Antibody variants against an AIG2-like protein

The target is a gamma-glutamylcyclotransferase AIG2-like domain-containing protein from Candidatus Pelagibacterales, possibly a single domain of it. The site spans helices, strands and loops, mixing hydrophobic side chains with several lysines.

Target sequence: MDKLFVYGTLMPNNKNFFILKNILGNWQKAFTFGSVKKIRLEKDFEYDAIIPNSKVDKINGYLLTSFSLKYLWKKLDCYEGKHYQRVITDVYLKNNQKTKAYIYSLKISEL

Starting binder, an antibody Fv: VH: QVQLVQSGAEVKKPGASVKVSCKASGYTFTDDSSHWVRQAPGQGLEWMGWIIPDDGPTNYAQKVQGRVTMTADTSTSTAYMDLRSLRSDDTAVYYCARRDLWDGKEVWGQGTTVTVSS VL: DIVMTQTPLSLSVTPGQPASISCKSSQSQDDEDVVMTIYWYLQKPGQPPQLLIYEETKRASGVPDRFSGSGSGTDFTLKISRVEAEDVGIYYCMQRHNNTLTFGQGTKVEIK

Co-folded model of the target and the binder:
Amino acid sequence: MDKLFVYGTLMPNNKNFFILKNILGNWQKAFTFGSVKKIRLEKDFEYDAIIPNSKVDKINGYLLTSFSLKYLWKKLDCYEGKHYQRVITDVYLKNNQKTKAYIYSLKISEL
Amino acid sequence: QVQLVQSGAEVKKPGASVKVSCKASGYTFTDDSSHWVRQAPGQGLEWMGWIIPDDGPTNYAQKVQGRVTMTADTSTSTAYMDLRSLRSDDTAVYYCARRDLWDGKEVWGQGTTVTVSS
Amino acid sequence: DIVMTQTPLSLSVTPGQPASISCKSSQSQDDEDVVMTIYWYLQKPGQPPQLLIYEETKRASGVPDRFSGSGSGTDFTLKISRVEAEDVGIYYCMQRHNNTLTFGQGTKVEIK
């Protein structure tokens, strides 16, 4: 079953959050390690973006585990647009459990 | 436009089973969850469960757990709800609803009346 | 198990007057890192239910702006600013808590 780590405002606009919130699956508070950079991809919007290969800070978010994700990856990748890439990272849950999950991080070309 | 057409009314005896079908027309993709909701005469709505098609997971309401099986045939865009060991308090109108996995839009079927009486 | 309690169960309204329906969840949203979502439905006589409000406050497509949702935590409200004859029916709140859906018992709205 596929997993996605969701954090801060790095999923732009309410449409993304609405769609993810409606997905049937398990939602858990979680965290990962990385660096967050505020980036301006659009004129009036600042976004949080996790920098790949940096593990300086604890980043709080949610872990979504859902069978539906296998049908939605293509749409999610298209919606996140050209500045983000979907990569696998370690995600930590309550009780010190560790799992792997997808995350949308800033493409190296955007650094 | 998507429409959901459900199978016709059924009269059953206690202890029997019923299988209600819900066919989508004008839409052939499997990117929807299917929900089943029933309504006893003069009563409110009761959620029974959902299924994600293509051998996806199901989740059933506690009150019907063990007596219900939900399935879907993506080749015919048809969802099914099979309720076993029928009791008189299973007498209800059974609705199916489809919910788009991406945008959350809902479509409801017309309802199927199931009457359980001796 | 979640219980959704609606108040009132029946409401008789003079046309053009406001109506307010309350929905209370037995489950706190801050428990166990759970994401919860509230919906409102209208079931007109002889029809299947139709979605009015999703995500606590958002109107579904085609729903008039006289319908508004509000609330947080365990307490949620549907307001109709001016009730019209076409608004007659039974209103349900519904909570999604994880993968479980629970309807309130319904509020019948009638015109005086």
């Amino acid at each position: 079953m596929d997993k996605l780590f969701v954090y801060g405002t790095l999923m732009p606009n309410n449409k993304n959050f609405f769609i993810l919130k409606n997905i049937l699956g398990n939602w858990q508070k979680a965290f990962t390690f990385g660096s967050v950079k505020k980036i301006r991809l659009e004129k009036d919007f600042e976004y949080d973006a996790i920098i790949p290969n940096s593990k300086v800070d604890k980043i709080n978010g949610y872990l979504l585990t859902s069978f539906s994700l296998k049908y939605l990856w293509k749409k999610l990748d298209c919606y996140e647009g050209k500045h983000y890439q979907r990569v696998i990272t370690d995600v930590y849950l309550k009780n010190n459990q560790k799992t792997k999950a997808y995350i949308y991080s800033l493409k190296i070309s955007e650094l | 436009q998507v429409q959901l057409v459900q199978s016709g009314a059924e009269v059953k005896k206690p202890g029997a089973s019923v299988k209600v079908s819900c066919k989508a027309s004008g839409y052939t993709f499997t990117d929807d969850s299917s929900h089943w909701v029933r309504q006893a005469p003069g009563q409110g709505l009761e959620w029974m469960g959902w299924i994600i098609p293509d051998d996806g997971p199901t989740n059933y309401a506690q009150k019907v757990q063990g007596r219900v099986t939900m399935t879907a045939d993506t080749s015919t865009s048809t969802a099914y709800m099979d309720l076993r060991s029928l009791r008189s308090d299973d007498t209800a109108v059974y609705y199916c609803a489809r919910r788009d996995l991406w945008d959350g839009k809902e479509v409801w079927g017309q309802g199927t009346t199931v009457t359980v009486s001796s | 198990d979640i219980v959704m309690t609606q108040t009132p169960l029946s409401l008789s309204v003079t046309p053009g007057q406001p109506a307010s329906i309350s929905c209370k969840s037995s489950q706190s949203q801050d428990d166990e890192d759970v994401v919860m979502t509230i919906y409102w439905y209208l079931q007109k006589p002889g029809q299947p239910p139709q979605l009015l409000i999703y995500e606590e406050t958002k109107r579904a497509s085609g729903v008039p702006d006289r319908f508004s949702g509000s609330g947080s935590g365990t307490d949620f409200t549907l307001k109709i600013s001016r009730v019209e004859a076409e608004d007659v029916g039974i209103y349900y709140c519904m909570q999604r808590h994880n993968n479980t859906l629970t309807f309130g018992q319904g509020t019948k709205v009638e015109i005086k």

Binder residues are marked heavy or light, and all others belong to the target. Numbering runs sequentially along each chain. All structures and binding outcomes here are computed, and none is confirmed by measurement. Each variant is made from the current lead, initially the starting binder.

Q: Heavy Trp50 rests against target Leu24. Does changing heavy Trp50 to Ile give better affinity than the current lead has?

A: No, predicted affinity is far poorer, and Trp stays. The variant has no reliable binding pose. Ile is also hydrophobic, but probably cannot fill the space that the broad ring occupies.

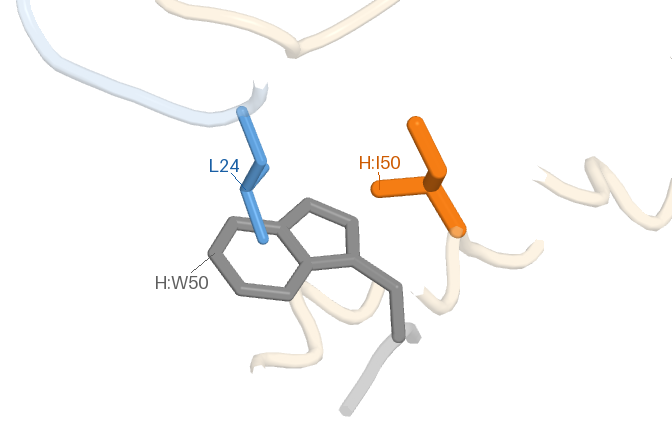
Heavy Trp50 to Ile beside target Leu24, with the old side chain gray, the new one orange and the target blue. Throughout, dashed lines are the polar contacts of just the one model drawn; only those that persist from model to model count as bonds in the text.

Q: Heavy Asp54 only grazes Phe67, Lys70 and Tyr71. With heavy Asp54 to Arg, does the binder become less sticky?

A: No, it is predicted to be stickier and becomes the current lead. Arg lies against Tyr71, while neighbouring heavy Asp55 gains a salt bridge to Lys70 and both packs and hydrogen bonds with Tyr71. These gains seem to outweigh lost contacts from heavy Ile52 to Leu24 and light Arg96 to Ile23.

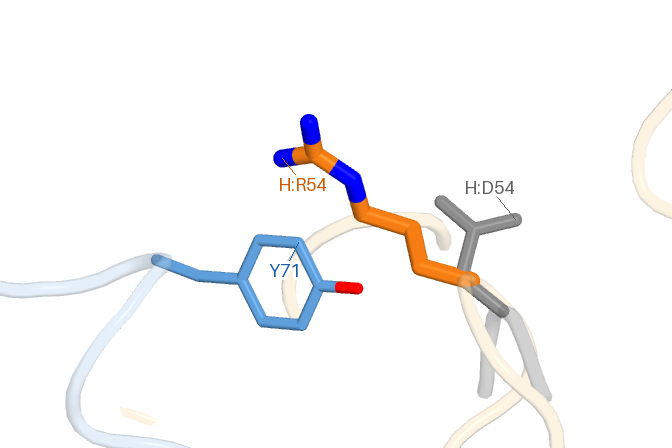
Heavy Asp54 to Arg beside target Tyr71.

Q: Heavy Asp55 now engages Lys70 and Tyr71. How would you characterise the outcome of heavy Asp55 to Lys?

A: Predicted binding is greatly impaired, so Asp stays. No dependable pose emerges. Reversing the charge likely turns attraction to Lys70 into repulsion.

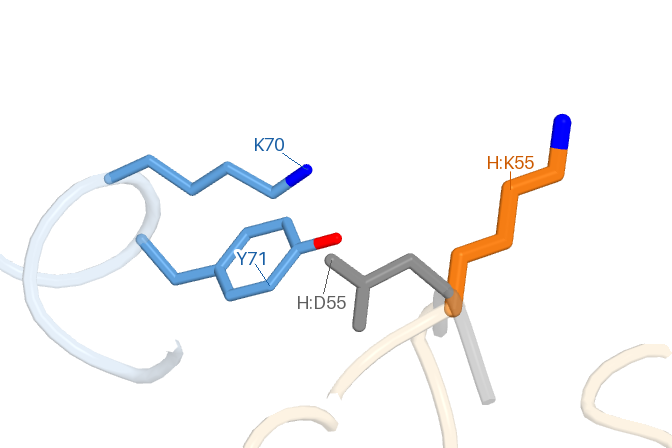
Heavy Asp55 to Lys, laid onto the earlier design's pose, with target Lys70 and Tyr71.

Q: Light Arg96 hydrogen bonds to the backbone of Lys21. I'm thinking about light Arg96 to Asp. Worth it?

A: Probably not; binding is predicted to fall sharply, and the change is dropped. The binder cannot be placed with confidence. A short, negative side chain may be a poor match for backbone carbonyls and the nearby hydrophobic Leu24.

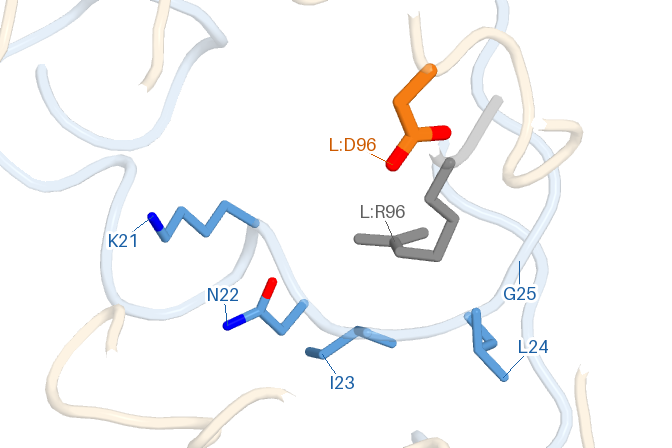
Light Arg96 to Asp beside target Lys21 through Gly25.

Q: Heavy Gly104 has no consistent target contact. Is heavy Gly104 to Ala an improvement over the current lead?

A: Yes, a predicted improvement, and it takes the lead. Ala only brushes Asn22, but the backbones of heavy Trp102 and heavy Asp103 now hydrogen bond to that residue. Heavy Leu101 also reaches Tyr71, while light Val35 leaves Phe17. Being less flexible than Gly, Ala may steady this loop, CDR-H3.

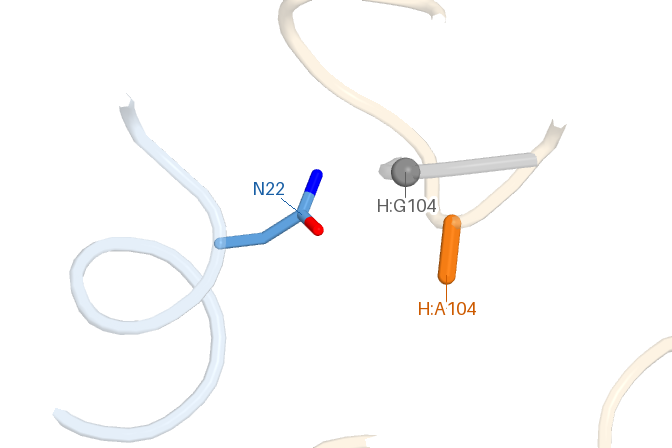
Heavy Gly104 to Ala beside target Asn22.

Q: Heavy Ala104 sits just within reach of Asn22. Heavy Ala104 to Thr: keep or toss, binding-wise?

A: Toss; modelled binding worsens greatly. Thr makes no lasting target contact, and light Lys58 loses Phe18, although light Val35 regains Phe17. The branched side chain may distort the loop, but these contacts hardly explain so large a drop.

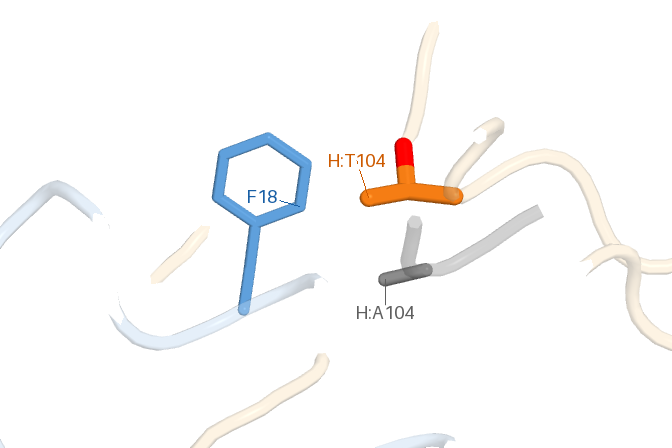
Heavy Ala104 to Thr, with the old binder laid onto the new pose and target Phe18 drawn.

Q: Light Asp33 forms a salt bridge with Lys94. Does light Asp33 to Glu give better affinity?

A: No, predicted affinity is about equal, so Asp stays. Glu keeps the bridge and also packs against Lys94. Light Val35 trades Tyr62 for Phe17, and light Asn99 loses a hydrogen bond to Asn26. Charge appears to matter more than length here.

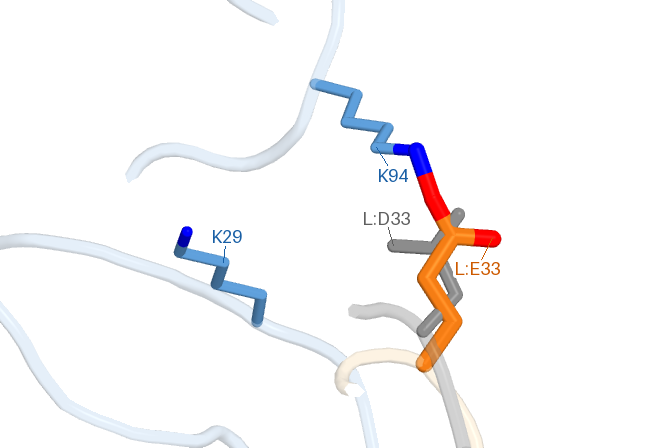
Light Asp33 to Glu beside target Lys29 and Lys94.

Q: Light Thr37 nestles against Lys21 and hydrogen bonds to its backbone. With light Thr37 to Tyr, does the binder become less sticky?

A: Yes, it is predicted to be far less sticky, and Thr stays. No trustworthy pose is found. The large ring probably cannot fit so close to the target backbone.

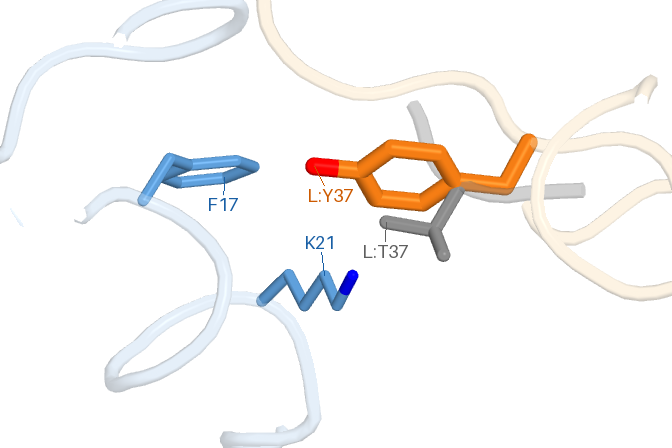
Light Thr37 to Tyr beside target Phe17 and Lys21.

Q: Heavy Arg54 leans on Tyr71. How would you characterise the outcome of returning heavy Arg54 to Asp?

A: Predicted binding is impaired, so Arg stays. Asp has no stable target contact, and heavy Asp55 loses its hold on Lys70 and Tyr71, though light Val35 picks up Phe17. This mirrors the earlier swap and suggests that Arg helps position its neighbour.

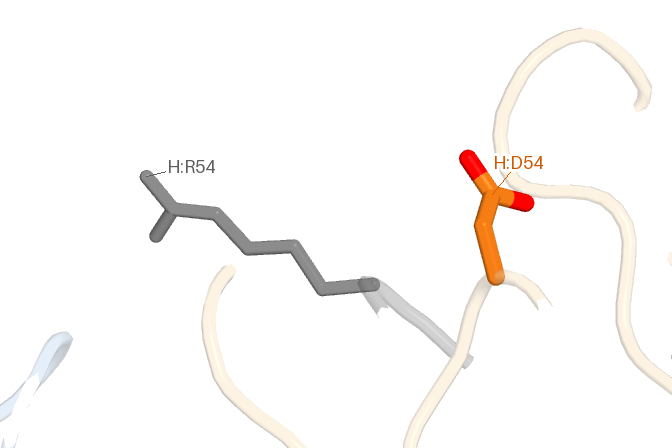
Heavy Arg54 to Asp, with the old binder laid onto the new pose and no target residue near enough to draw.

Q: Light Asn99 touches Gly25 and hydrogen bonds to its backbone and to Asn26. Is light Asn99 to Ser worth making?

A: Not for binding; little change is expected, and Asn stays. Ser keeps only the Asn26 bond. Light Val35 gains Phe17, while heavy Trp102 loses Tyr79. A smaller polar residue seems to suffice.

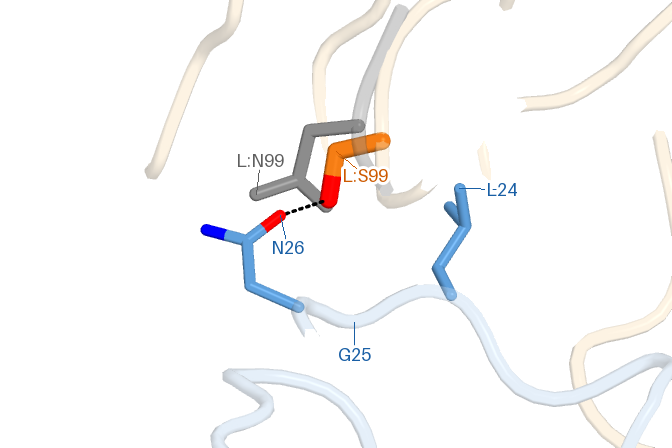
Light Asn99 to Ser beside target Leu24, Gly25 and Asn26.

Q: Light Lys58 lies against Phe18. Is light Lys58 to Phe an improvement over the current lead?

A: No, it is predicted to be on par, so Lys stays. Phe also meets Phe18, and the heavy Asp100 backbone gains a hydrogen bond to Asn22. The carbon chain of Lys may already supply the useful packing.

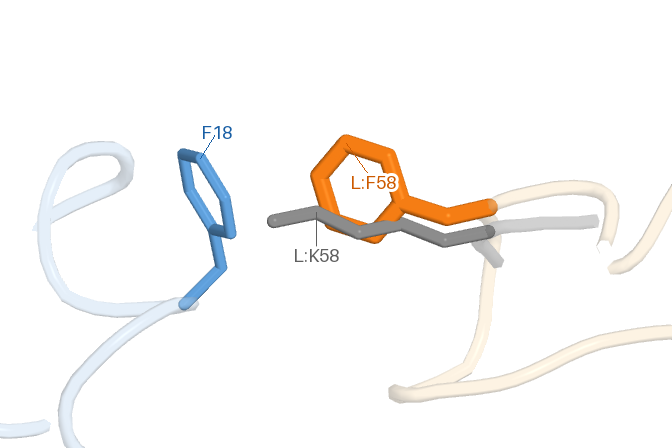
Light Lys58 to Phe beside target Phe18.

Q: Light Asp33 still pairs with Lys94. Light Asp33 to Leu: keep or toss?

A: Toss; predicted binding is much worse, and the pose is uncertain. Leu cannot form a salt bridge. Since Glu is tolerated, the missing negative charge is the likely cause.

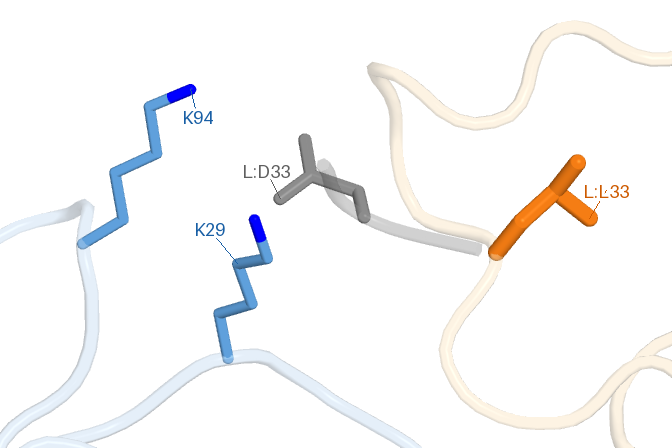
Light Asp33 to Leu, laid onto the earlier design's pose, with target Lys29 and Lys94.

Q: Heavy Asp55 bridges to Lys70, and packs and hydrogen bonds with Tyr71. Does heavy Asp55 to Tyr give better affinity?

A: No, computed affinity is far poorer, and Asp stays. Again there is no reliable pose. With both Lys and Tyr faring badly, this position seems to need a compact, negative side chain.

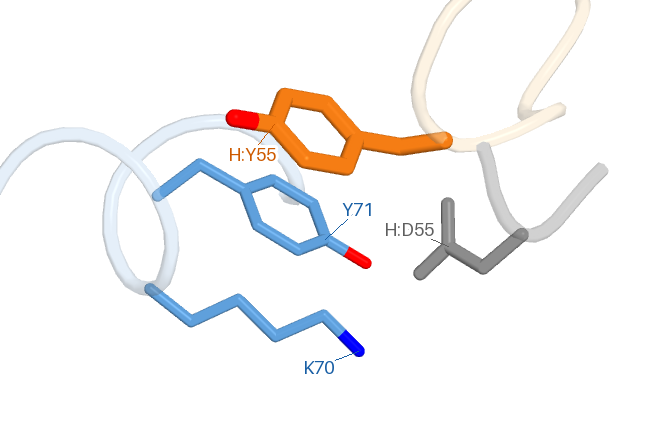
Heavy Asp55 to Tyr beside target Lys70 and Tyr71.

Q: In the current lead, light Arg96 touches Leu24 and hydrogen bonds to the backbones of Lys21 and Ile23. With light Arg96 to Leu, does the binder become less sticky?

A: No, it is predicted to be stickier and takes the lead. Leu packs against Asn22 and Leu24. Light Glu32 gains a salt bridge to Lys94, light Glu55 a hydrogen bond to Asn22, and light Val35 contact with Phe17. Heavy Trp102 and heavy Asp103 lose their backbone bonds to Asn22, and the former also leaves Tyr79. Hydrophobic packing, which Asp offers little of, may suit this spot better than Arg's hydrogen bonds.

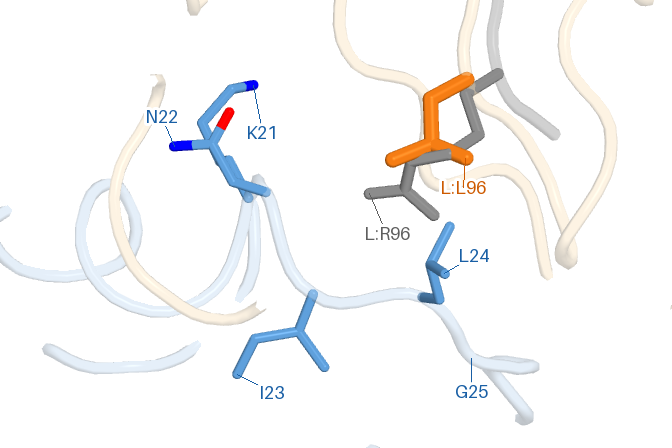
Light Arg96 to Leu beside target Lys21 through Gly25.

Q: Light Thr37 still touches Lys21 and bonds to its backbone. How would you characterise the outcome of light Thr37 to Asn?

A: Predicted binding is impaired, so Thr stays. Asn keeps both interactions, heavy Trp102 regains Tyr79, and light Val35 trades Pro12 for Lys21. The contacts do not explain the decline; Thr's shape may simply fit better.

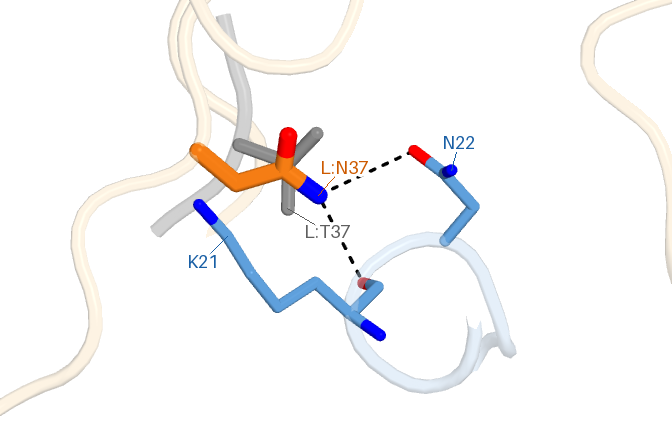
Light Thr37 to Asn beside target Lys21 and Asn22.

Q: Which design is best overall?

A: The one combining heavy Asp54 to Arg, heavy Gly104 to Ala and light Arg96 to Leu. It is predicted to bind far better than the start, with a confidently modelled interface.

Final sequence: VH: QVQLVQSGAEVKKPGASVKVSCKASGYTFTDDSSHWVRQAPGQGLEWMGWIIPRDGPTNYAQKVQGRVTMTADTSTSTAYMDLRSLRSDDTAVYYCARRDLWDAKEVWGQGTTVTVSS VL: DIVMTQTPLSLSVTPGQPASISCKSSQSQDDEDVVMTIYWYLQKPGQPPQLLIYEETKRASGVPDRFSGSGSGTDFTLKISRVEAEDVGIYYCMQLHNNTLTFGQGTKVEIK

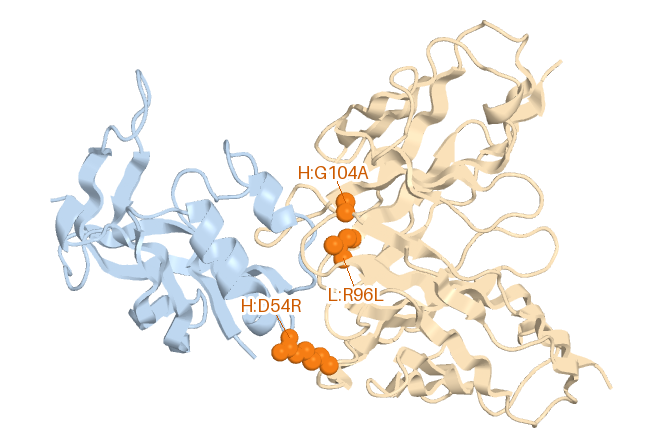
The final complex, with the target pale blue, the binder pale orange and side chains that differ from the start as orange spheres.

Q: What does this target want from a binder?

A: The predictions favor hydrophobic packing around Leu24, from a large ring at heavy 50 and Leu at light 96. They favor acids facing the lysines: Asp at heavy 55 for Lys70, with Arg at heavy 54 against Tyr71, and Asp or Glu at light 33 for Lys94. Compact residues do best at light 37 (Thr) and heavy 104 (Ala). Heavy Trp102 covers Ile19, Leu72, Lys75 and Leu76, and light Glu56 pairs with Lys21, though no variant tests either. Light 58 tolerates Phe, and light 99 tolerates Ser.

The predictions argue against removing the acids at heavy 55 and light 33, placing Asp at heavy 54 or light 96, shrinking heavy 50 to Ile, and going larger than Thr at light 37 or Ala at heavy 104.